Reading a nanobody interface, side chain by side chain

How does a binder grip a surface where greasy side chains sit among acids and bases? It has to cover the nonpolar patches without stranding the charges beside them. That is the problem at this largely helical site on a nuclear transport factor 2 family protein from Aurantimonas sp. CSK15Z-1.

Target sequence: MSDIEFAVRRFVEAFNASDWSGLAGLLAEDVAYDPAGGERLIGRQAVHEHLALQARKGRRTLEDLAVFRTEDAPRAALECTLRLDAAPDGARTRRAAALFFDIDDGWISRITAYERPAG

Starting nanobody (VHH): QVQLQESGGGLVQAGGSLRLSCAASGRTISTYVMGWFRQAPGKEREFVAAVFPGSGSPYNADSVKGRFTISRDNAKNTVSLQMNSLKPEDTAVYYCAALDPSGGHLFDWNYWGQGTQVTVSS

This is the structural model for those sequences.
Amino acid sequence: MSDIEFAVRRFVEAFNASDWSGLAGLLAEDVAYDPAGGERLIGRQAVHEHLALQARKGRRTLEDLAVFRTEDAPRAALECTLRLDAAPDGARTRRAAALFFDIDDGWISRITAYERPAG
Amino acid sequence: QVQLQESGGGLVQAGGSLRLSCAASGRTISTYVMGWFRQAPGKEREFVAAVFPGSGSPYNADSVKGRFTISRDNAKNTVSLQMNSLKPEDTAVYYCAALDPSGGHLFDWNYWGQGTQVTVSS
């Protein structure tokens, strides 16, 4: 009935479209988001504001997607490449990244993000 | 309101092909995630394929990957499902569906067609 990989792809579609309002709408009200750097964020608004702030640094795009899911829990992992087209110069970097998702009753309830360090 | 009407179902031998079409009316589908589901007798409705509005990226369920191809034509306001290498287990009623991506429950599709029967004989 529910397809966990579809849920991850909805997240990626919103992320790559820079649709922070739509992305926030996929999250549980009390979502926990652990970004690759910094402290845990709690709630849709905190995540929305964080992603919008990060977008000021440049356009971020998730590419080269591989989705992994567990057999007996609504959890998924996304292995991908994070492309940054940095503002204002447009300098492009690519980093290996992973995101882990928990889904609860049709809402994303937890996201944990990891990025490979530069250099 | 979006109204969806499927066509192209029928009887086909195993190994054969069918192409389903879904015509949308009421609103353009250009901003919707479009998808196909199927339901065999006595079974739950299951996801088959989806195509995203912005990227145009297709996503297929594992059971049909490599055999089915979803595509959309925003100018004609249609979505299609090309089904190749059909197997008896593909026998089901196939439903077209549309999902508004502007948030909400991950798996709540907003609009559904009436369904079209696909029967694959061995």

Residues are numbered sequentially along each chain, with no antibody numbering scheme. Nothing here is measured: structures and binding effects alike are computational predictions. Each round makes replacements in the binder and is compared with the running best, initially the starting design.

1. Q: The binder's P53 and S102 only graze the target, while its CDR3 residue L106 nestles against target A7, L26, I103, G106 and W107. How would P53->H, S102->G and L106->E change engagement? A: They greatly weaken predicted engagement, and no reliable pose emerges. Putting a carboxylate into a nonpolar pocket is the likely cost, though the replacements are not tested separately.

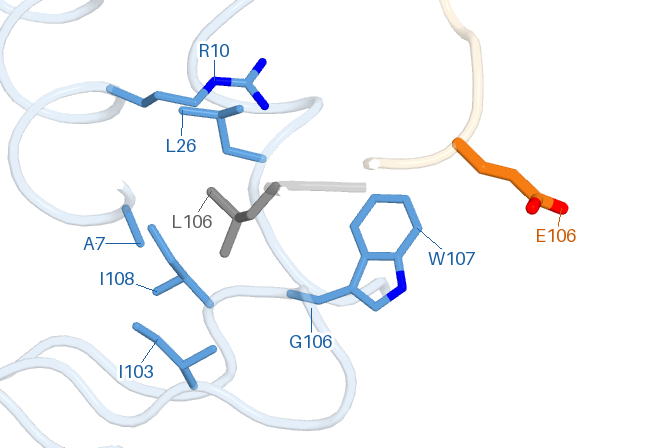
L106->E, laid onto the earlier design's pose, near target A7, L26, I103 and W107, with the old side chain gray, the new one orange and target residues blue. These views use one predicted model apiece and draw its polar contacts as dashes; some don't hold up in repeat predictions, and the text doesn't count them.

2. Q: Binder F107, in CDR3, lies against target S2, D3, F6, A7 and G106, while P53 and P101 hardly reach the target. What is your verdict on P53->H, P101->S and F107->T: help, hindrance or neither? A: A large predicted hindrance. T107 reaches only target D3, H53 makes no lasting contact, S101 brushes target R10, and binder A50 loses target F6. Threonine probably cannot cover what the ring covers, although the other replacements may contribute.

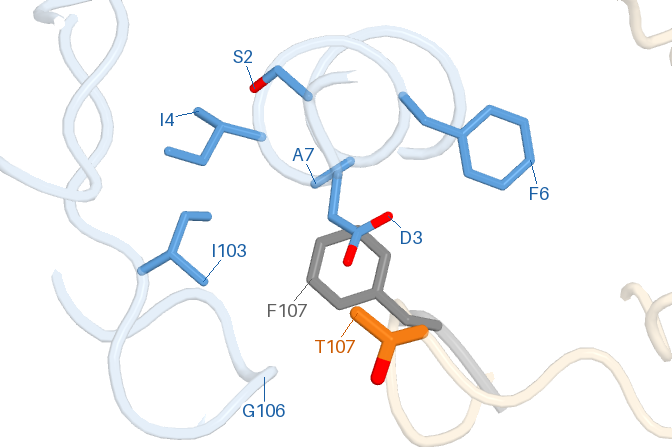
F107->T among target S2, D3, F6, A7 and G106.

3. Q: Binder V33 in CDR1 touches target F6, F52 in CDR2 spans target F6, R9, R10 and E13, and G104 shares a backbone hydrogen bond with target G25. Does the V33->H, F52->L, G104->M variant gain or lose affinity? A: It loses a great deal of predicted affinity and has no dependable pose. Disturbing the cover over target F6 may be responsible, but we cannot single out one replacement.

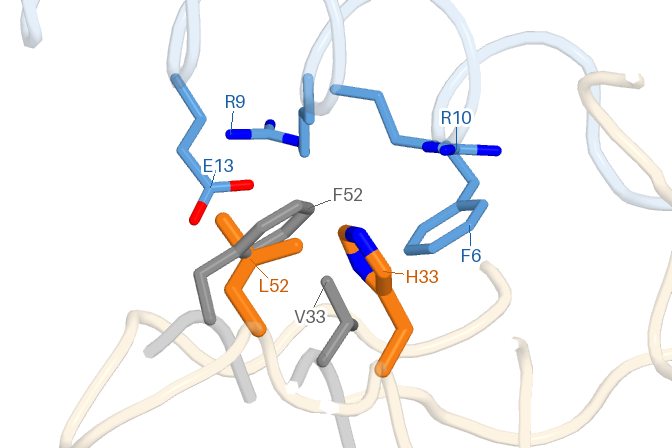
F52->L and V33->H beside target F6, R9, R10 and E13.

4. Q: Binder G54 and G104 hydrogen-bond through their backbones to target E13 and G25 respectively, and F107 covers the start of the target's first helix. How would G54->L, G104->S and F107->P change engagement? A: Predicted engagement falls sharply, with no convincing pose. Proline removes the aromatic ring and constrains the backbone, while losing glycines restricts how loops can turn. Either effect could matter.

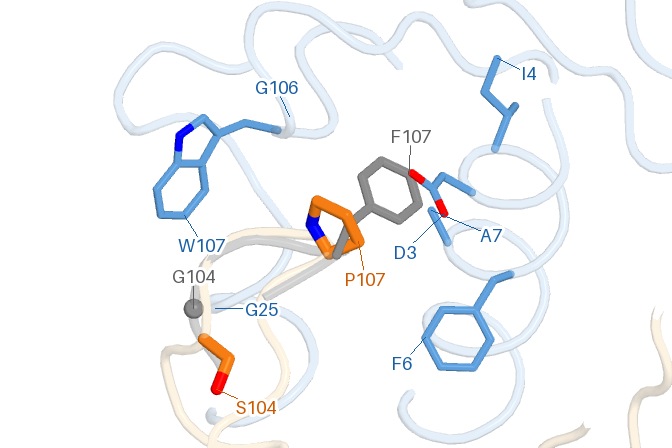
F107->P and G104->S near target D3, F6, A7, G25 and W107.

5. Q: Binder L99, in CDR3, rests on target F6 and R10. Is L99->K a help, a hindrance or neither? A: A severe hindrance in the prediction. K99 finds no stable contact. Binder V33 now reaches target R10, but binder L106 loses its backbone hydrogen bond to that arginine, and binder F107 slips off target F6. A positive charge probably suits neither the phenyl ring nor the neighbouring arginine.

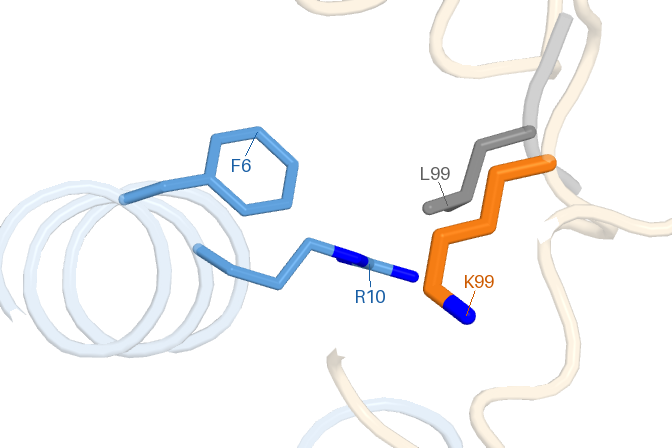
L99->K beside target F6 and R10.

6. Q: Binder L99 touches target F6 and R10, L106 occupies the pocket by target L26, and F107 covers target F6 and A7. Does affinity rise or fall with L99->V, L106->V and F107->Q? A: Predicted affinity falls steeply, and the binder cannot be placed with confidence. Shortening both leucines and trading a ring for an amide probably strips away too much nonpolar surface, with each one's share unknown.

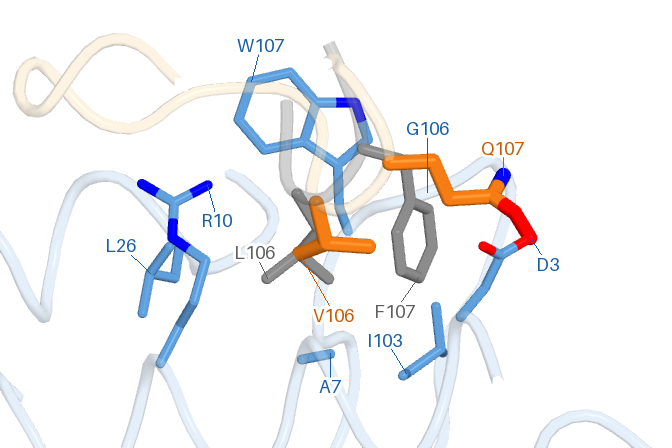
L106->V and F107->Q near target D3, A7, L26, I103 and W107.

7. Q: Binder Y59, in CDR2, hydrogen-bonds to target D3 and lies along D3, E5, F6 and R9, while binder L106 fills its pocket. What would Y59->I and L106->V do to engagement? A: They weaken it greatly in the model. I59 keeps target F6 and R9 but loses D3 and E5. V106 keeps target A7, L26 and G106 and the backbone bond to R10, yet no longer reaches I103 or W107. The missing hydroxyl and the underfilled pocket are both plausible causes.

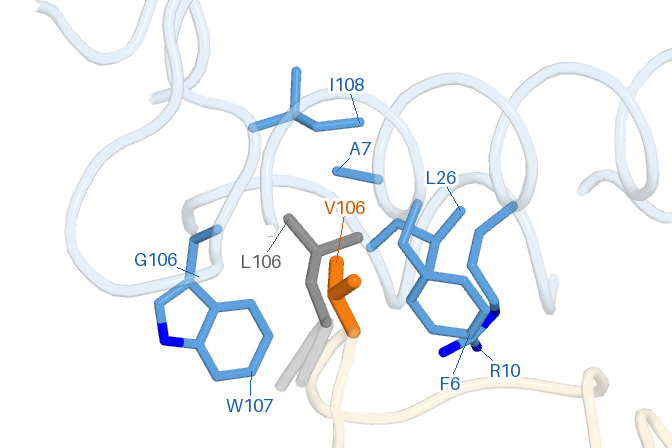
L106->V among target A7, R10, L26, G106 and W107.

8. Q: Binder G54, in CDR2, offers only a backbone hydrogen bond to target E13, and G103, in CDR3, skims target R10, G22, G25 and L26. What is your verdict on G54->K with G103->R? A: A predicted help, and this becomes the running best. K54 keeps the backbone bond, leans on target A17 and forms a salt bridge with target D19. R103 has no persistent contact, and binder G104 loses its bond to target G25. The lysine's added reach is a tempting explanation, but the pair is only tested together.

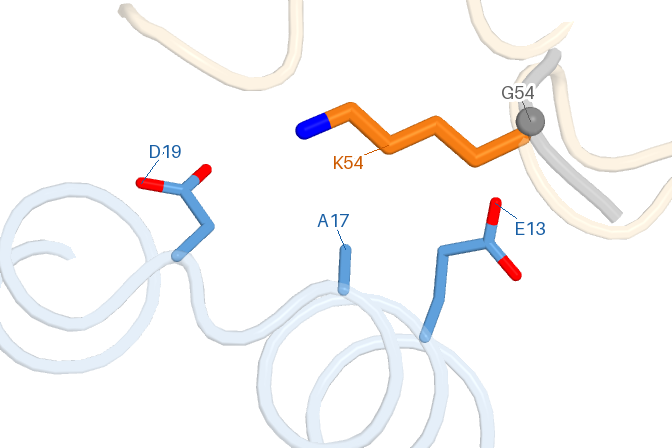
G54->K beside target E13, A17 and D19.

9. Q: Binder W109, in CDR3, touches only target F6. Does the W109->Y variant gain or lose affinity against the new running best? A: It loses heavily in predicted affinity, leaving no trustworthy pose. Being aromatic is apparently not enough here. The larger indole may be needed to enclose target F6 or to brace the binder's own loop.

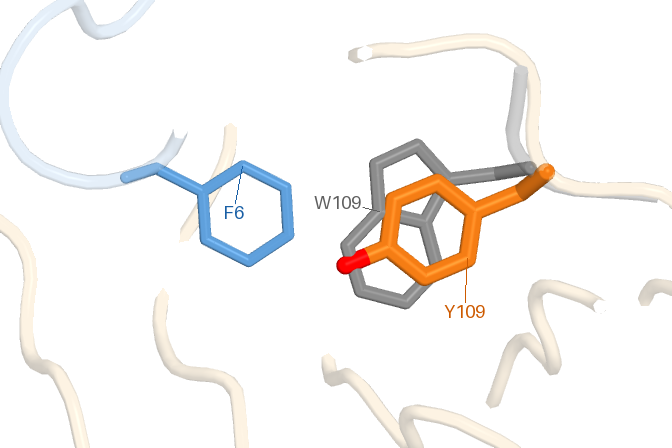
W109->Y beside target F6.

10. Q: Binder G104 now just brushes target G25 and W107. How would G104->Q change engagement? A: It weakens predicted engagement, though not drastically. Q104 does settle against both target residues, so the contacts do not explain the loss. Perhaps this turn prefers a backbone shape that comes easily to glycine.

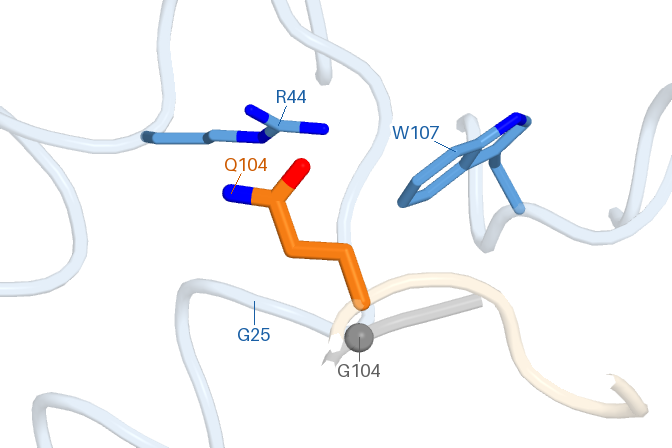
G104->Q near target G25, R44 and W107.

11. Q: Binder H105, in CDR3, sits against target G106 and W107, with its backbone hydrogen-bonded to target R10. Would you call H105->F a help, a hindrance or neither? A: A major predicted hindrance. F105 keeps those contacts, and binder P101 even gains a backbone bond to target R10, so the contacts offer no explanation. A bulky, wholly nonpolar ring may fit poorly next to the target's acidic D105.

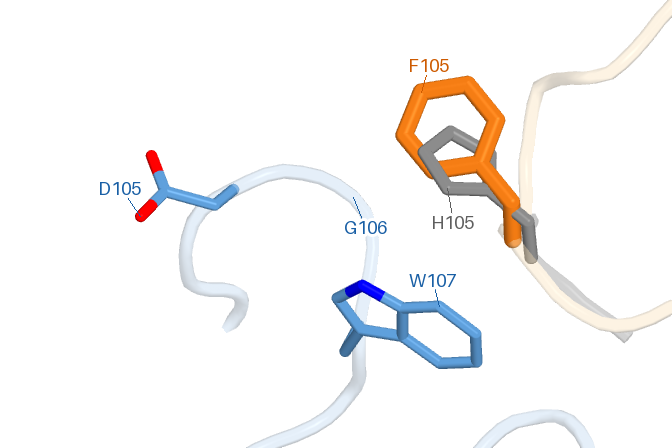
H105->F beside target D105, G106 and W107.

12. Q: Binder Y59 hydrogen-bonds to target D3 and lies across E5, F6 and R9. Is affinity gained or lost with Y59->R? A: Much of the predicted affinity is lost, and no credible pose remains. Arginine might seem suited to target D3 and E5, but target R9 is also close. Repulsion there and the loss of a ring against target F6 are likely reasons.

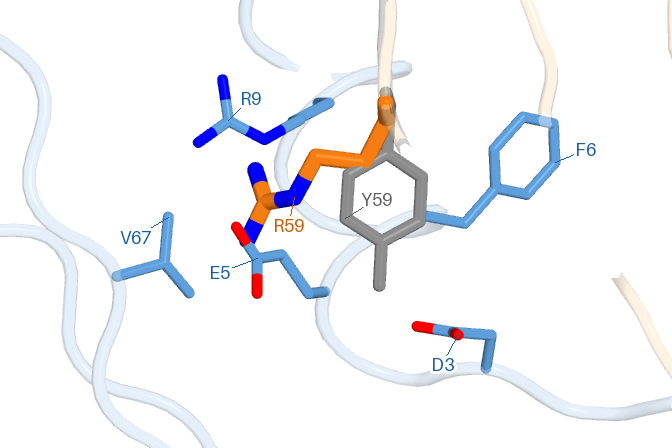
Y59->R, laid onto the earlier design's pose, near target D3, E5, F6 and R9.

13. Q: Binder K54 has a backbone bond to target E13, touches A17 and pairs with D19. How would K54->H change engagement? A: It leaves predicted engagement about the same, so the running best keeps its lysine. H54 retains target E13 and A17 without the salt bridge, and binder A50 loses target F6. This suggests that the salt bridge is dispensable, a caution against crediting it for round 8.

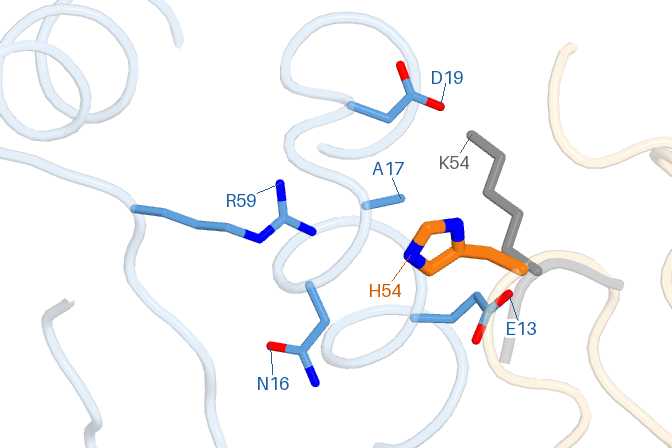
K54->H beside target E13, A17 and D19.

14. Q: Binder V33 touches target F6, G104 grazes target G25 and W107, and F107 covers target M1, S2, D3, F6, A7 and G106. Your verdict on V33->I, G104->S and F107->H? A: A large hindrance, as computed. H107 holds only target S2 and D3, S104 has no lasting contact, and I33 adds target R10. Binder F47 and P101 gain contacts, while A50 loses target F6, K54 its salt bridge and L99 target R10. Uncovering target F6 and A7 is a plausible cause, though it is not isolated.

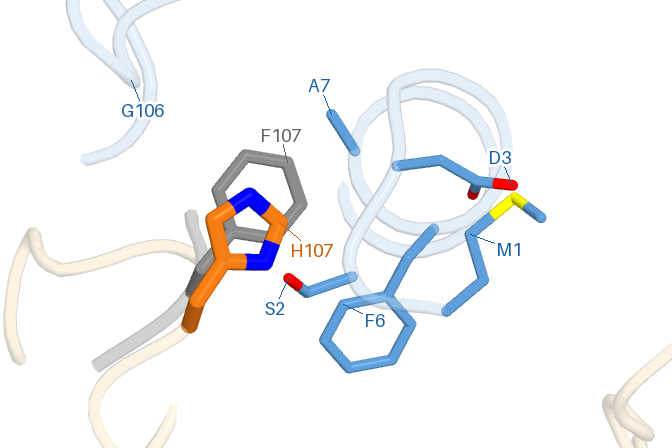
F107->H among target M1, S2, D3, F6, A7 and G106.

15. Q: Binder D108, in CDR3, has no sustained contact with the target. Does the D108->R variant gain or lose affinity? A: It gains predicted affinity and becomes the running best. R108 makes no sustained contact either, so direct interactions cannot account for this. Reversing the charge may alter long-range electrostatics or the loop's preferred shape.

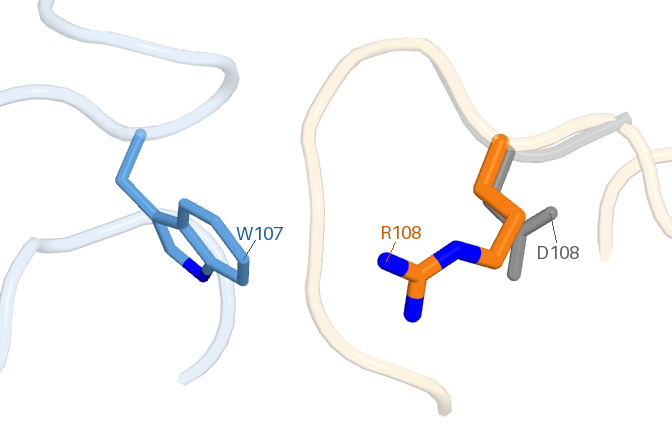
D108->R with target W107.

16. Q: Binder Y59 still hydrogen-bonds to target D3 and rests on D3, E5, F6 and R9. What would Y59->H do to engagement? A: Predicted engagement is essentially unchanged, and the tyrosine stays. H59 preserves the bond to target D3 and still lies against E5, F6 and R9. Set beside isoleucine and arginine, this suggests that the position suits a flat, largely uncharged ring able to hydrogen-bond.

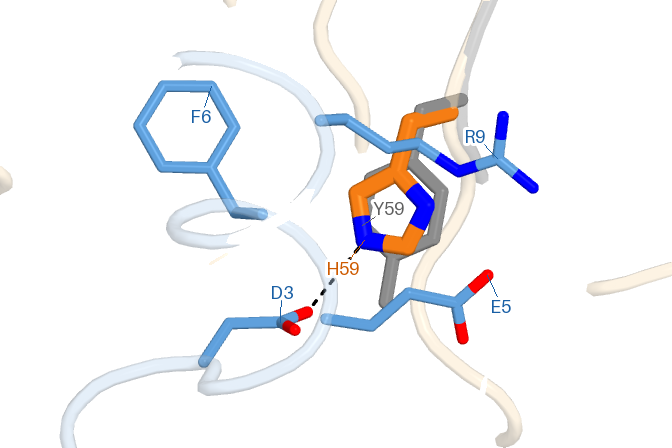
Y59->H beside target D3, E5, F6 and R9.

17. Q: Binder T28, in CDR1, has no regular target contact. H105 touches target G106 and W107 and bonds through its backbone to R10, while F107 covers target M1, S2, D3, F6, A7 and G106. Are T28->S, H105->G and F107->Y a help, a hindrance or neither? A: A predicted help, and all are carried forward. Y107 keeps the ring's contacts and adds a hydrogen bond to the backbone of target D3. G105 gives up side-chain packing, keeps the R10 bond and adds a backbone bond to target G25, while S28 stays out of contact. Either new bond could contribute, but we cannot divide the credit.

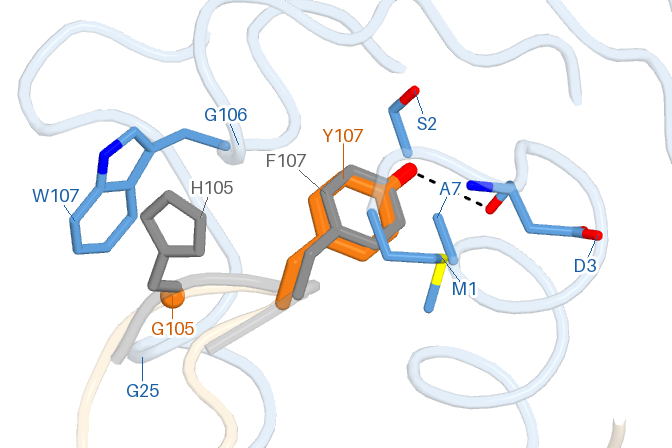
F107->Y and H105->G near target M1, D3, A7, G25 and W107.

The round 17 design is the best overall. It carries T28->S, G54->K, G103->R, H105->G, F107->Y and D108->R, has a confidently modelled interface, and is predicted to bind far better than the start.

Final sequence: QVQLQESGGGLVQAGGSLRLSCAASGRSISTYVMGWFRQAPGKEREFVAAVFPKSGSPYNADSVKGRFTISRDNAKNTVSLQMNSLKPEDTAVYYCAALDPSRGGLYRWNYWGQGTQVTVSS

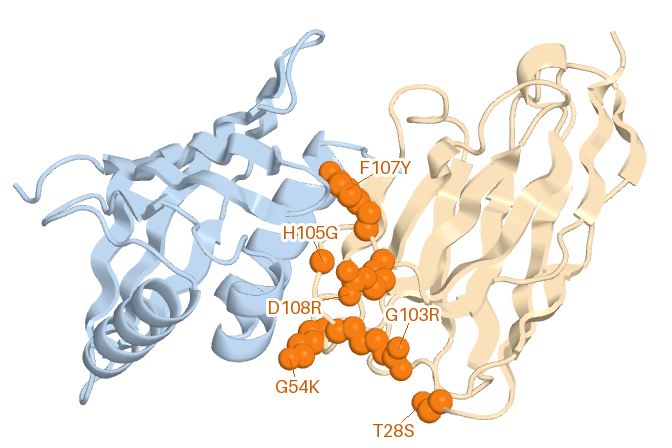
The whole final complex, with the target pale blue, the binder pale orange and side chains that differ from the start as orange spheres.

So what does this target want? The predictions favor enclosing target F6 with nonpolar and aromatic side chains, supplied by binder V33, F47, A50, F52, Y59, L99, Y107 and W109. The case is clearest for leucine over lysine at binder position 99, tryptophan over tyrosine at 109, and tyrosine or histidine over arginine at 59. They also favor binder L106 in the pocket around target A7, L26, I103 and W107, and phenylalanine or tyrosine at binder position 107, although that evidence comes from combined replacements.

Around this core, the favored design uses backbone hydrogen bonds to target R10, E13, G25 and G106. Binder position 54 accepts lysine or histidine, 104 prefers glycine, 105 tolerates histidine or glycine, and 108 does better with arginine than aspartate for reasons the contacts do not reveal. The predictions argue against putting charges into the nonpolar core, shrinking the side chains that fill it, placing phenylalanine at binder position 105, or assuming that an extra contact means tighter binding.